# Editing an antibody Fv against an SseB N-terminal domain protein

Our target was an SseB N-terminal domain-containing protein from Pseudomonadota, and the sequence may represent just one domain of it.

Target sequence: MDEDQAKIIHALFSQPENIYSLLWWGDPEDNKINARSFIINGHDSIPIFAHESEAKSQIAGSGFEKDLVSVKPALLAAILQGMDYAILNPGGSRPIQFKTCAVAQYAENN

Starting antibody Fv: VH: EVKLQESGGGLVQPGGSLKLSCATSGFTFSKYDMYWVRQTPEKRLEWVAYIDSLFNSIYYPDTVKGRFTISRDNAKNTLYLQMSRLKSEDTAMYYCARGIGPFSMDYWGQGTTVTVSS VL: DIVLTQSPSSLSASLGDTITITCHASQNVSKYLSWYQQKPGNIPKLLIYKASNLHTGVPSRFSGSGSGTGFTLTISSLQPEDIATYYCQQFYKNTITFGGGTKLEIK

Co-folded model of the target and the binder:
Amino acid sequence: MDEDQAKIIHALFSQPENIYSLLWWGDPEDNKINARSFIINGHDSIPIFAHESEAKSQIAGSGFEKDLVSVKPALLAAILQGMDYAILNPGGSRPIQFKTCAVAQYAENN
Amino acid sequence: EVKLQESGGGLVQPGGSLKLSCATSGFTFSKYDMYWVRQTPEKRLEWVAYIDSLFNSIYYPDTVKGRFTISRDNAKNTLYLQMSRLKSEDTAMYYCARGIGPFSMDYWGQGTTVTVSS
Amino acid sequence: DIVLTQSPSSLSASLGDTITITCHASQNVSKYLSWYQQKPGNIPKLLIYKASNLHTGVPSRFSGSGSGTGFTLTISSLQPEDIATYYCQQFYKNTITFGGGTKLEIK
């Protein structure tokens, strides 16, 4: 895990009451989180938005508006264990793509 | 009014190349997922290419991967399909279509015919 | 690949009938199943998206249901303009496949 990924993982998970936005597949009635992923920079990646307003701005008019879900860090960590990559703020000024295996390493050391 | 118009089809020999265009108007092109779908002479509908509006992620079925390239020019409101190493099974009517989110295609063009024959 | 199998492949019905067309997915596609109508000589037209949502301008006698692997399109009070081929289409995990179509004719 490189130093930049470690910083990102710490920022995402150090504040347990933070709220992140994801795009979601699936039936809400099943009470299952099934995060939507996209091929970004050659990797199938879950987009994570640090702020709901940025997510809504990026998806406005796209038809994804009803597929936005809010999650806390604990649930985010569980979602990411099922995927290889994630990207933080993919429409923002500094999007950061990282390997999700680093989340498991963070949880083991903290 | 939402409008899509394909062009660039024609007769080509196996191994040849063609570039299809889809001119669009009546909507904010950059905000919509865009698709190429073909209909074979047997009337089967087959997805050919997809480019999403959020991240410009590009997807192909295995049948065309490595031979076809989808692209979009948001400044010109135009979708493209570059087809290479064409085979007889690529003979079809080619439609461009606009996505309604990640689920379906709510507006279709009238299509352009590609015939791959010796 | 996710295979969609439509049943029946063709159907003959009378005006005013209620008919059903089924679409079976080889894998769970959740509710990401759409239905299209293609009248003879015309381009495909979206009827239903996300299994049960009627697209703008589609008559209410069309309805869709299902989730997972089994889906149904129902046309009630069949009208002459409903003569068409109907296709299902899935969009799950960024892949797209269509069913083989169901051709609807008048007796």
């Amino acid at each position: 895990m490189d130093e930049d990924q470690a910083k990102i993982i710490h920022a995402l998970f150090s504040q347990p009451e933070n709220i992140y936005s994801l795009l979601w597949w699936g039936d809400p009635e099943d009470n299952k989180i099934n995060a939507r992923s996209f091929i970004i920079n050659g990797h199938d990646s879950i987009p994570i938005f640090a702020h709901e307003s940025e997510a809504k701005s990026q998806i406005a008019g796209s038809g994804f508006e009803k597929d936005l879900v809010s999650v806390k860090p604990a649930l985010l960590a569980a979602i990411l264990q099922g995927m290889d990559y994630a990207i933080l703020n993919p429409g923002g000024s500094r999007p950061i793509q990282f390997k999700t295996c680093a989340v498991a390493q963070y949880a083991e050391n903290n | 009014e939402v409008k899509l118009q394909e062009s660039g089809g024609g007769l080509v020999q196996p191994g040849g190349s063609l570039k299809l265009s889809c001119a669009t108007s009546g909507f904010t092109f950059s905000k919509y997922d865009m698709y190429w779908v073909r209909q074979t002479p047997e009337k089967r509908l087959e997805w050919v290419a997809y480019i999403d509006s959020l991240f410009n992620s590009i997807y192909y079925p295995d049948t065309v991967k490595g031979r076809f390239t989808i692209s979009r020019d948001n400044a010109k409101n135009t979708l493209y399909l570059q087809m290479s190493r064409l085979k007889s099974e690529d003979t079809a009517m080619y439609y461009c279509a606009r996505g309604i989110g990640p689920f379906s295609m709510d507006y279709w063009g009238q299509g352009t015919t590609v015939t791959v024959s010796s | 690949d996710i295979v969609l199998t439509q049943s029946p492949s063709s159907l003959s019905a009378s005006l005013g009938d209620t008919i059903t067309i089924t679409c079976h997915a080889s894998q769970n596609v959740s509710k990401y199943l759409s239905w299209y109508q293609q009248k003879p000589g015309n381009i495909p037209k979206l009827l239903i998206y996300k299994a049960s949502n009627l697209h703008t301008g589609v008559p209410s006698r069309f309805s869709g249901s299902g989730s997972g692997t089994g889906f149904t399109l129902t046309i009630s009070s069949l009208q002459p303009e409903d003569i068409a081929t109907y296709y299902c289409q899935q969009f799950y995990k960024n892949t797209i496949t269509f069913g083989g179509g169901t051709k609807l004719e008048i007796k």

Every structure and every effect on binding described here was computed, and none was measured. Numbering is sequential along each chain. H: and L: mark the antibody's heavy and light chains, and residues without a prefix belong to the target.

The site spanned strands, loops and a helix. In the starting model, CDR-H2 lay across a largely nonpolar surface formed by Phe38, Ile39, Ile40, Pro47, Ile59, Phe64 and Pro90. CDR-H3 reached Arg36 and Phe64, while the light chain met Trp25 and Gly26.

## 1. L:p.Ser30Gly

For the L:p.Ser30Gly variant, predicted affinity fell relative to the starting design, which remained our working design. The CDR-L1 serine had no stable partner, and glycine only grazed Pro28 as the pose shifted. Glycine may have loosened the loop, but the contacts offered little explanation.

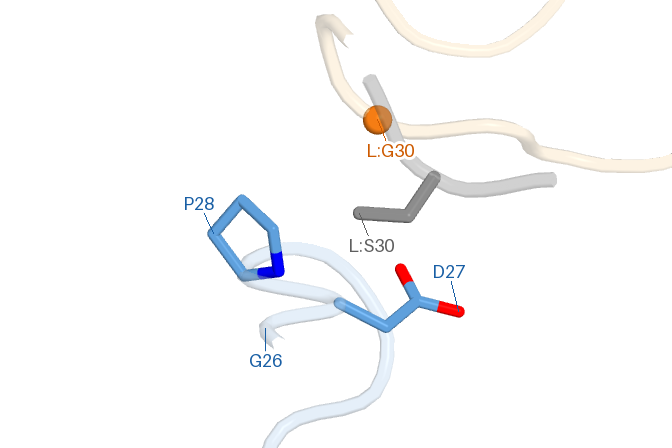
L:p.Ser30Gly near Gly26, Asp27 and Pro28, with the old side chain in gray, the new in orange and target residues in blue. Only one of the repeated predictions is pictured each time, with dashes for its possible hydrogen bonds; the text follows the consensus of the predictions, so the two can differ.

## 2. H:p.Phe55Met

With H:p.Phe55Met, modelled binding suffered badly, and we dropped the edit. This CDR-H2 phenylalanine had rested against Phe38, Ile40, Pro47 and Pro90, whereas the mutant could not be placed reliably on the target. Methionine is hydrophobic too, so the patch probably called for a broad, rigid ring as well as nonpolar character.

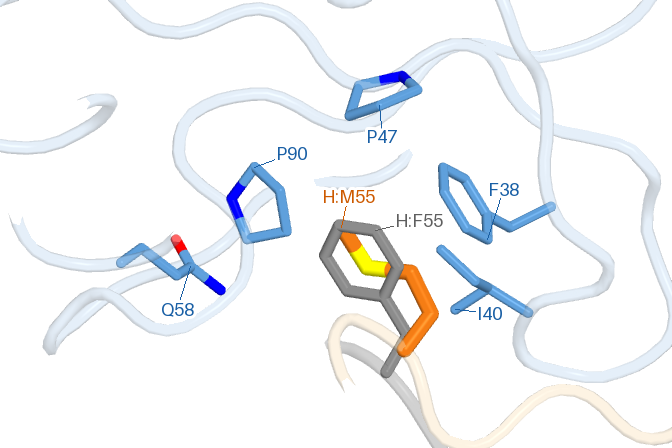
H:p.Phe55Met with Phe38, Ile40, Pro47 and Pro90.

## 3. H:p.Phe103Glu

Next came H:p.Phe103Glu, and relative to the working design, predicted binding improved. In CDR-H3, phenylalanine had only brushed Asp67. Glutamate formed a salt bridge with Arg36, although it also sat near the like charge of Asp67. The pose shifted, and L:Lys93 settled against Trp25. A carboxylate plausibly suited this charged area better than an underused ring. This mutant became the working design.

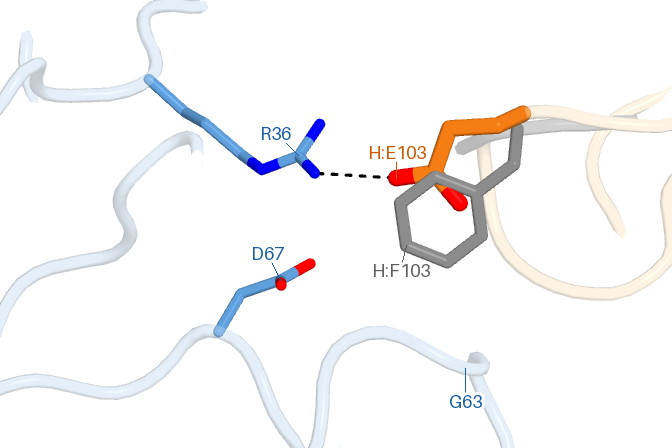
H:p.Phe103Glu with Arg36, Gly63 and Asp67.

## 4. L:p.Tyr92His

Carrying L:p.Tyr92His, the binder was predicted to bind less well than the working design, which we kept. The CDR-L3 tyrosine had leaned on Trp25 and hydrogen-bonded to Asp27 and Asn34. Histidine, probably too short for that role, held no lasting contact. New packing appeared at Phe64 and Gly26, but the H:Glu103 salt bridge and the packing of L:Lys93 on Trp25 disappeared.

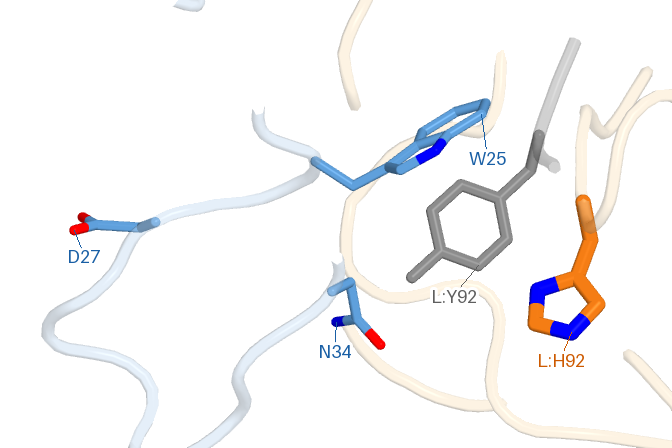
L:p.Tyr92His with Trp25, Asp27 and Asn34.

## 5. L:p.Ser30Glu

L:p.Ser30Glu was, in computed binding, an improvement on the working design. Serine now lay in faint contact with Gly26 and Asp27. The longer glutamate reached Lys32 to form a salt bridge, and L:Tyr32 gained packing against Gly26. These gains apparently outweighed any repulsion from nearby Asp30. We carried the edit forward alongside H:Glu103.

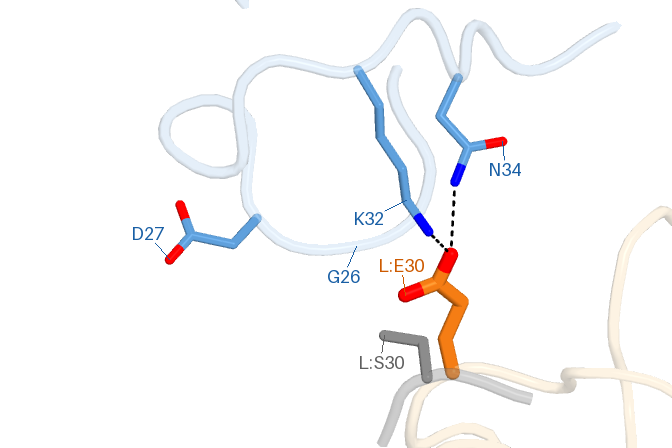
L:p.Ser30Glu with Gly26, Asp27, Lys32 and Asn34.

## 6. L:p.Tyr92Arg

For the L:p.Tyr92Arg variant, expected affinity fell sharply, so tyrosine stayed. Its packing on Trp25 and hydrogen bond to Asn34 vanished, and arginine found no stable partner. Neighbouring L:Lys93 let go of the same residues, despite new heavy-chain packing at Gly61 and Phe64. Arginine has length, but tyrosine's rigid ring seemed to help position this part of the loop.

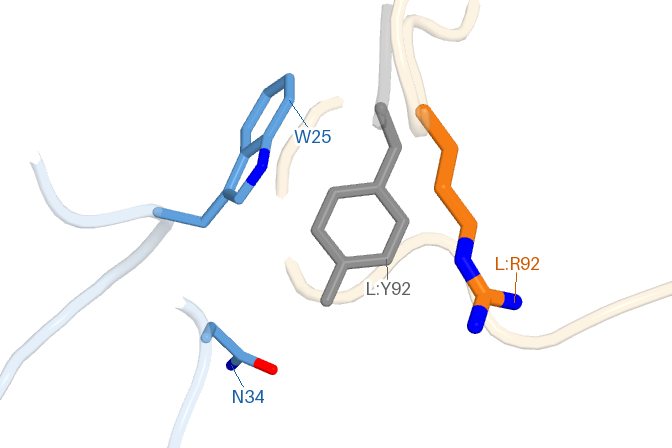
L:p.Tyr92Arg with Trp25 and Asn34.

## 7. H:p.Glu103Phe

On reverting with H:p.Glu103Phe, modelled binding suffered heavily, and we retained glutamate. Here neither side chain touched the target consistently, so the earlier Arg36 salt bridge could not be the whole story. The pose moved, breaking the L:Glu30 bridge to Lys32, the packing of L:Tyr32 on Gly26 and a hydrogen bond from H:Lys31 to the Ala60 backbone. Glutamate may have acted mainly by favoring a particular docking orientation.

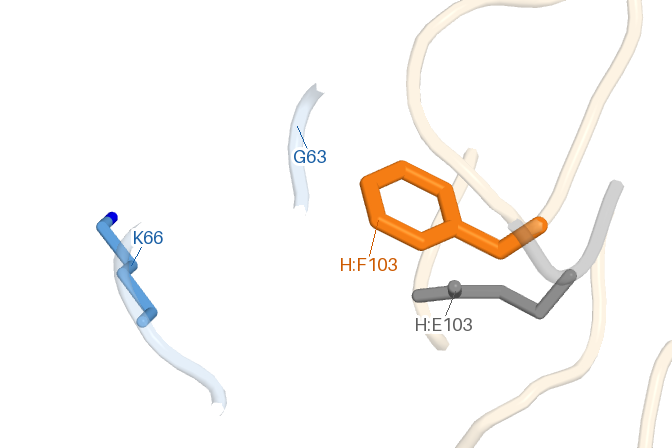
H:p.Glu103Phe near Gly63 and Lys66.

## 8. H:p.Leu54Gly

Then came H:p.Leu54Gly, and predicted binding deteriorated steeply from that of the working design, which stood. The CDR-H2 leucine had nestled against Ile59 and Phe64, while the glycine mutant had no trustworthy bound structure. Removing the side chain presumably left a hydrophobic space unfilled and made the loop more flexible.

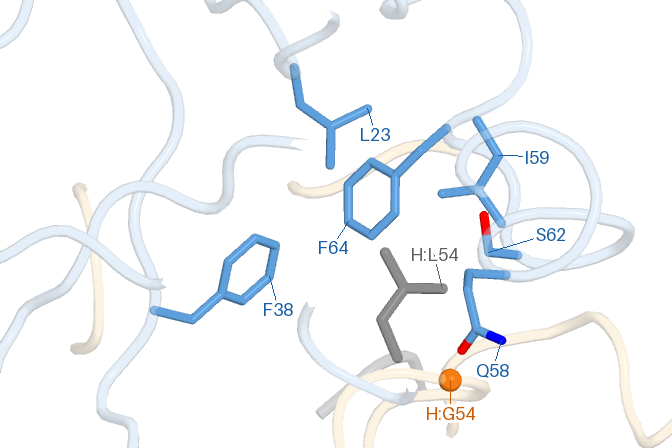
H:p.Leu54Gly with Phe38, Ile59, Ser62 and Phe64.

## 9. L:p.Phe91Asn

Carrying L:p.Phe91Asn, the binder was about unchanged in predicted binding, and we did not adopt the edit. The CDR-L3 phenylalanine had pressed against Trp25, which the smaller, polar asparagine only skimmed. Other light-chain residues also covered Trp25, perhaps making this ring dispensable. A visible contact need not contribute much.

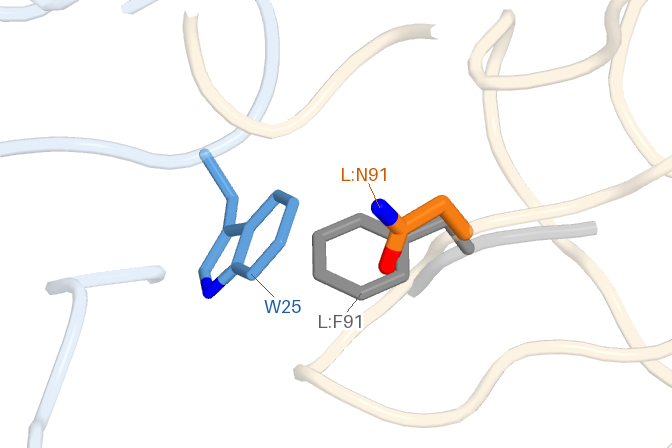
L:p.Phe91Asn beside Trp25.

## 10. H:p.Lys31Met

H:p.Lys31Met was a large regression from the working design in computed binding, and was set aside. The CDR-H1 lysine had hydrogen-bonded to the Ala60 backbone, and the mutant gave no dependable pose. Methionine has a similar shape but lacks the charged amine, so polarity may have mattered here, though that bond alone hardly explained so large a drop.

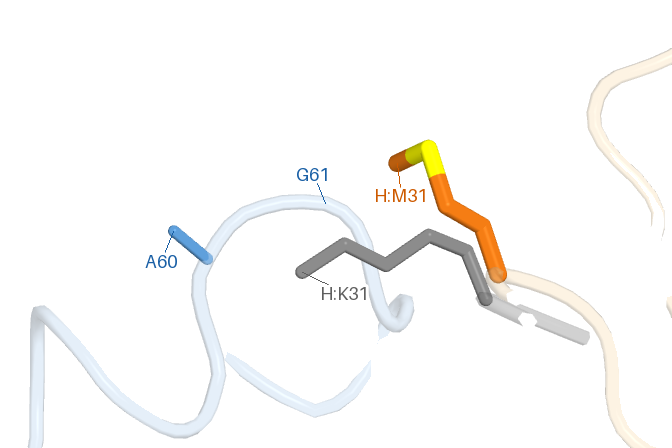
H:p.Lys31Met, laid onto the earlier design's pose, near Ala60 and Gly61.

## 11. L:p.Tyr92His

For L:p.Tyr92His, now tested with L:Glu30 present, predicted affinity fell again, and the working design stayed. Where tyrosine had engaged Trp25 and Asn34, histidine merely grazed Trp25. L:Lys93 lost both those partners, and L:Glu30 lost its bridge to Lys32. The disruption suggested that tyrosine supported contacts across both light-chain loops.

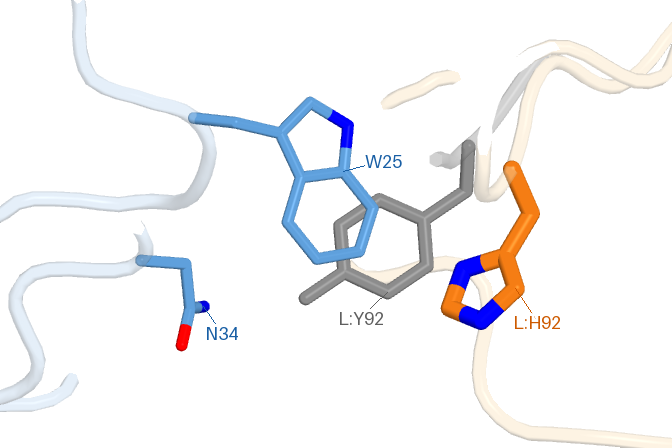
L:p.Tyr92His with Trp25 and Asn34.

## 12. H:p.Asp33Glu

With H:p.Asp33Glu, modelled binding was essentially unaffected, and we kept aspartate. Both acids made only glancing contact with Phe64 from CDR-H1, so the extra methylene changed little. The H:Lys31 hydrogen bond to Ala60 disappeared without evident cost, arguing that lysine's value lay in something other than that bond.

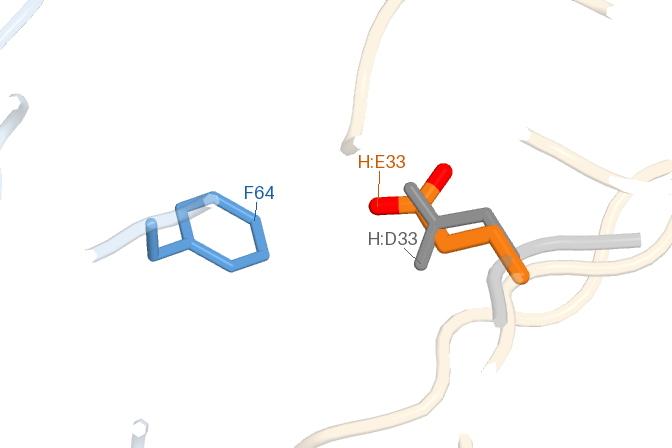
H:p.Asp33Glu beside Phe64.

## 13. H:p.Ser57Ile

We moved to H:p.Ser57Ile, where predicted binding deteriorated greatly, leaving the working design in place. The CDR-H2 serine had sat against Ile39 and hydrogen-bonded to its backbone. With isoleucine, the complex could not be modelled with confidence. A bulky, branched side chain without a hydroxyl probably could neither fit against this strand nor satisfy its backbone.

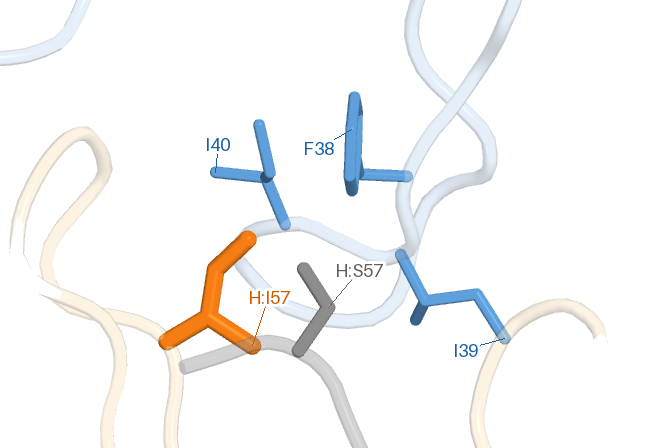
H:p.Ser57Ile with Phe38, Ile39 and Ile40.

## 14. H:p.Leu54Tyr

Carrying H:p.Leu54Tyr, the binder was severely impaired in predicted binding, and we stayed with leucine. Tyrosine packed against Gln58 and Gly91, hydrogen-bonding to Gln58 and to the Gly91 backbone, but it gave up leucine's contacts with Ile59 and Phe64. The new polar bonds apparently could not replace a snug hydrophobic fit.

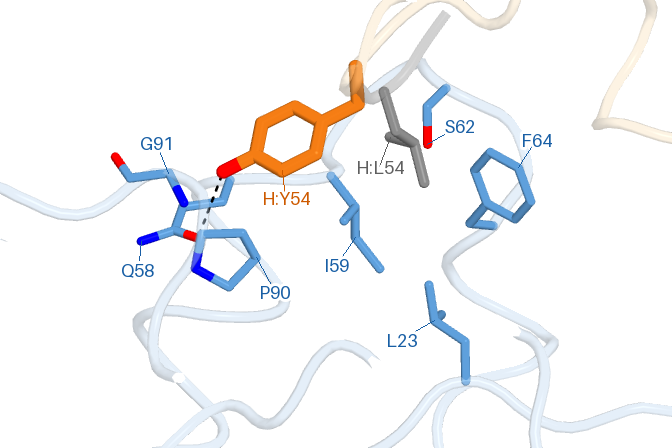
H:p.Leu54Tyr with Gln58, Ile59, Phe64 and Gly91.

## 15. L:p.Tyr92Val

L:p.Tyr92Val marked a steep regression in computed binding and was not kept. Valine still packed against Trp25 but could not hydrogen-bond to Asn34. L:Lys93 also lost its bond to Asn34, and L:Phe91 came off Trp25, although H:Pro102 gained packing on Arg36. Taken with histidine and arginine, this suggested that the position needed both tyrosine's ring and its far-reaching hydroxyl.

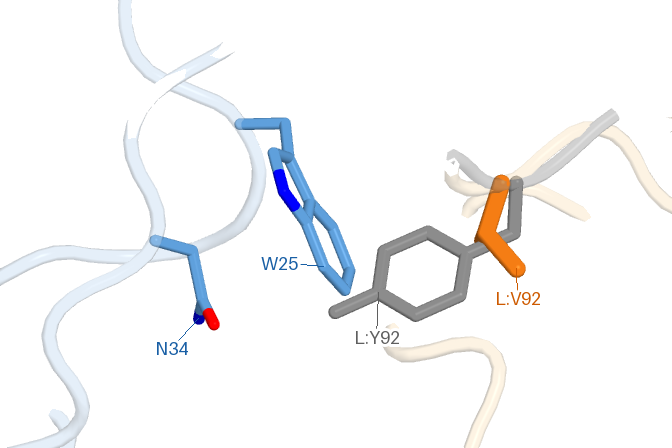
L:p.Tyr92Val with Trp25 and Asn34.

## 16. H:p.Asp52Leu

For the H:p.Asp52Leu variant, predicted affinity rose above that of the working design. Both side chains packed against Phe38 from CDR-H2, but leucine likely avoided the cost of stripping water from a charge beside an aromatic ring. H:Leu54 gained contacts with Phe38 and Ser62, and L:Glu30 with Gly26, while H:Lys31 released Ala60. We carried this edit forward with both glutamates.

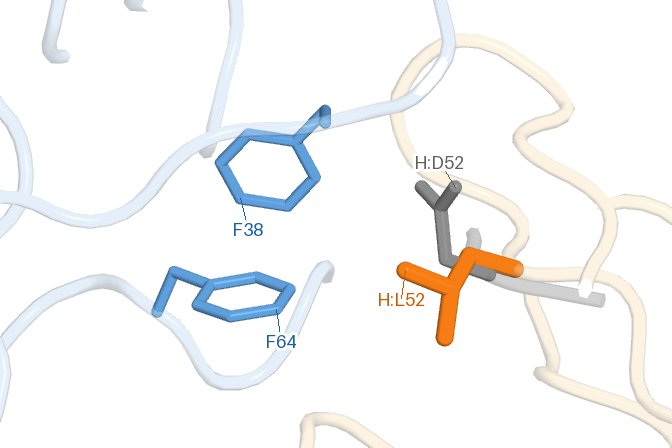
H:p.Asp52Leu with Phe38 and Phe64.

## 17. H:p.Phe55Met

On retesting H:p.Phe55Met beside H:Leu52, modelled binding again suffered badly, so phenylalanine remained. Methionine kept Ile40 and Pro90 but missed Phe38 and Pro47, and H:Leu54 lost Ser62. Asp67 gained a salt bridge from L:Lys50 but also a like-charged neighbour in H:Glu103. The slimmer side chain seemed unable to cover the whole hydrophobic patch.

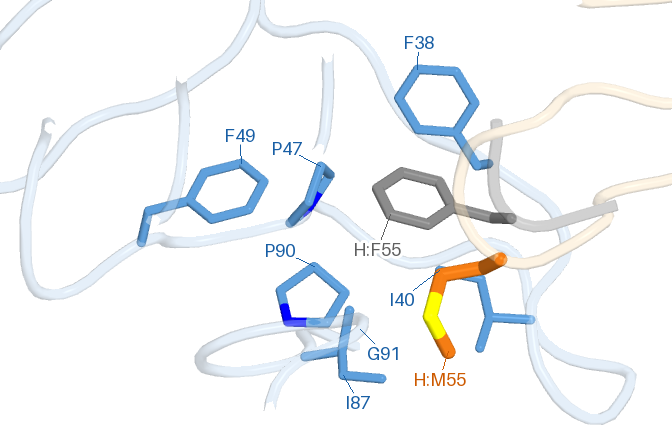
H:p.Phe55Met with Phe38, Ile40, Pro47 and Pro90.

## 18. H:p.Leu54Tyr

We returned to H:p.Leu54Tyr, and predicted binding deteriorated sharply, so the working design held. Leucine had fitted among Phe38, Ile59, Ser62 and Phe64. Of these, tyrosine kept only Ile59, reaching instead to Phe49, Gln58 and Gly91 and hydrogen-bonding to Gln58 and the Gly91 backbone. H:Glu103 regained its Arg36 bridge, while also nearing Asp67. Tyrosine was probably too long for leucine's niche, just as glycine had been too small.

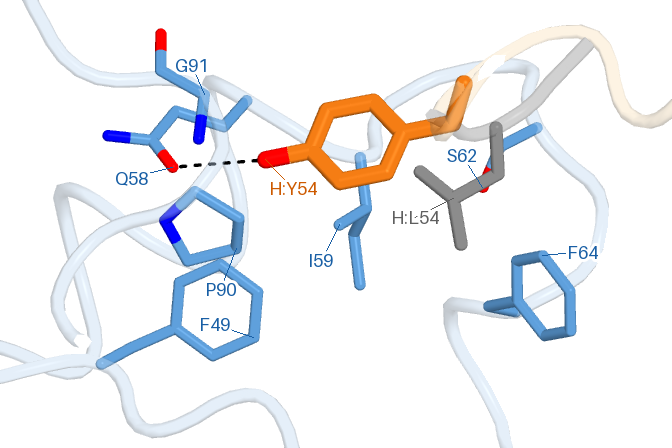
H:p.Leu54Tyr with Phe49, Gln58, Ile59, Ser62, Phe64 and Gly91.

## The final design and what the target wanted

The best design was H:p.Asp52Leu + H:p.Phe103Glu + L:p.Ser30Glu. It was predicted to bind far better than the start, with a confidently modelled interface.

Final sequence: VH: EVKLQESGGGLVQPGGSLKLSCATSGFTFSKYDMYWVRQTPEKRLEWVAYILSLFNSIYYPDTVKGRFTISRDNAKNTLYLQMSRLKSEDTAMYYCARGIGPESMDYWGQGTTVTVSS VL: DIVLTQSPSSLSASLGDTITITCHASQNVEKYLSWYQQKPGNIPKLLIYKASNLHTGVPSRFSGSGSGTGFTLTISSLQPEDIATYYCQQFYKNTITFGGGTKLEIK

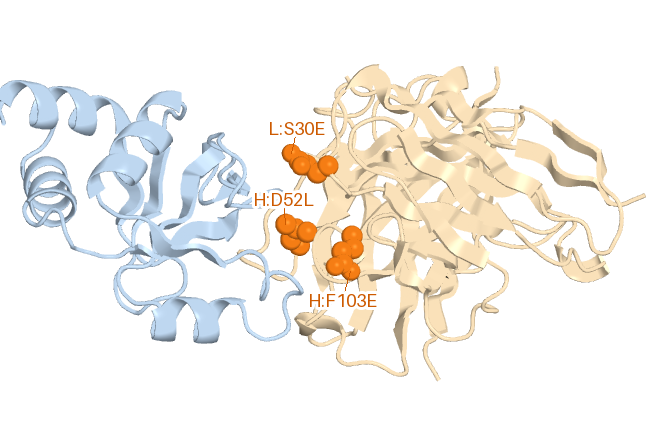
The final complex, with the target in pale blue, the binder in pale orange and side chains differing from the start as orange spheres.

The predictions favored a closely fitted hydrophobic CDR-H2: leucine at H:52 against Phe38, leucine at H:54 against Ile59 and Phe64, and phenylalanine at H:55 across Phe38, Ile40, Pro47 and Pro90. Beside these, they favored a small serine at H:57 bonding to the Ile39 backbone, a partner shared with the untested H:Tyr59.

On the light chain, they favored tyrosine at L:92 to link Trp25 and Asn34, and glutamate at L:30 to pair with Lys32. Glutamate at H:103 and lysine at H:31 were also preferred, although neither held a steady target contact in the final model. L:91 and H:33 tolerated the substitutions tried.

The predictions argued against shrinking or enlarging H:Leu54, trading H:Phe55 for a flexible chain, crowding H:57, replacing L:Tyr92, or putting hydrophobic residues at H:31 or H:103. New hydrogen bonds and salt bridges did not rescue mutants that had lost their hydrophobic fit.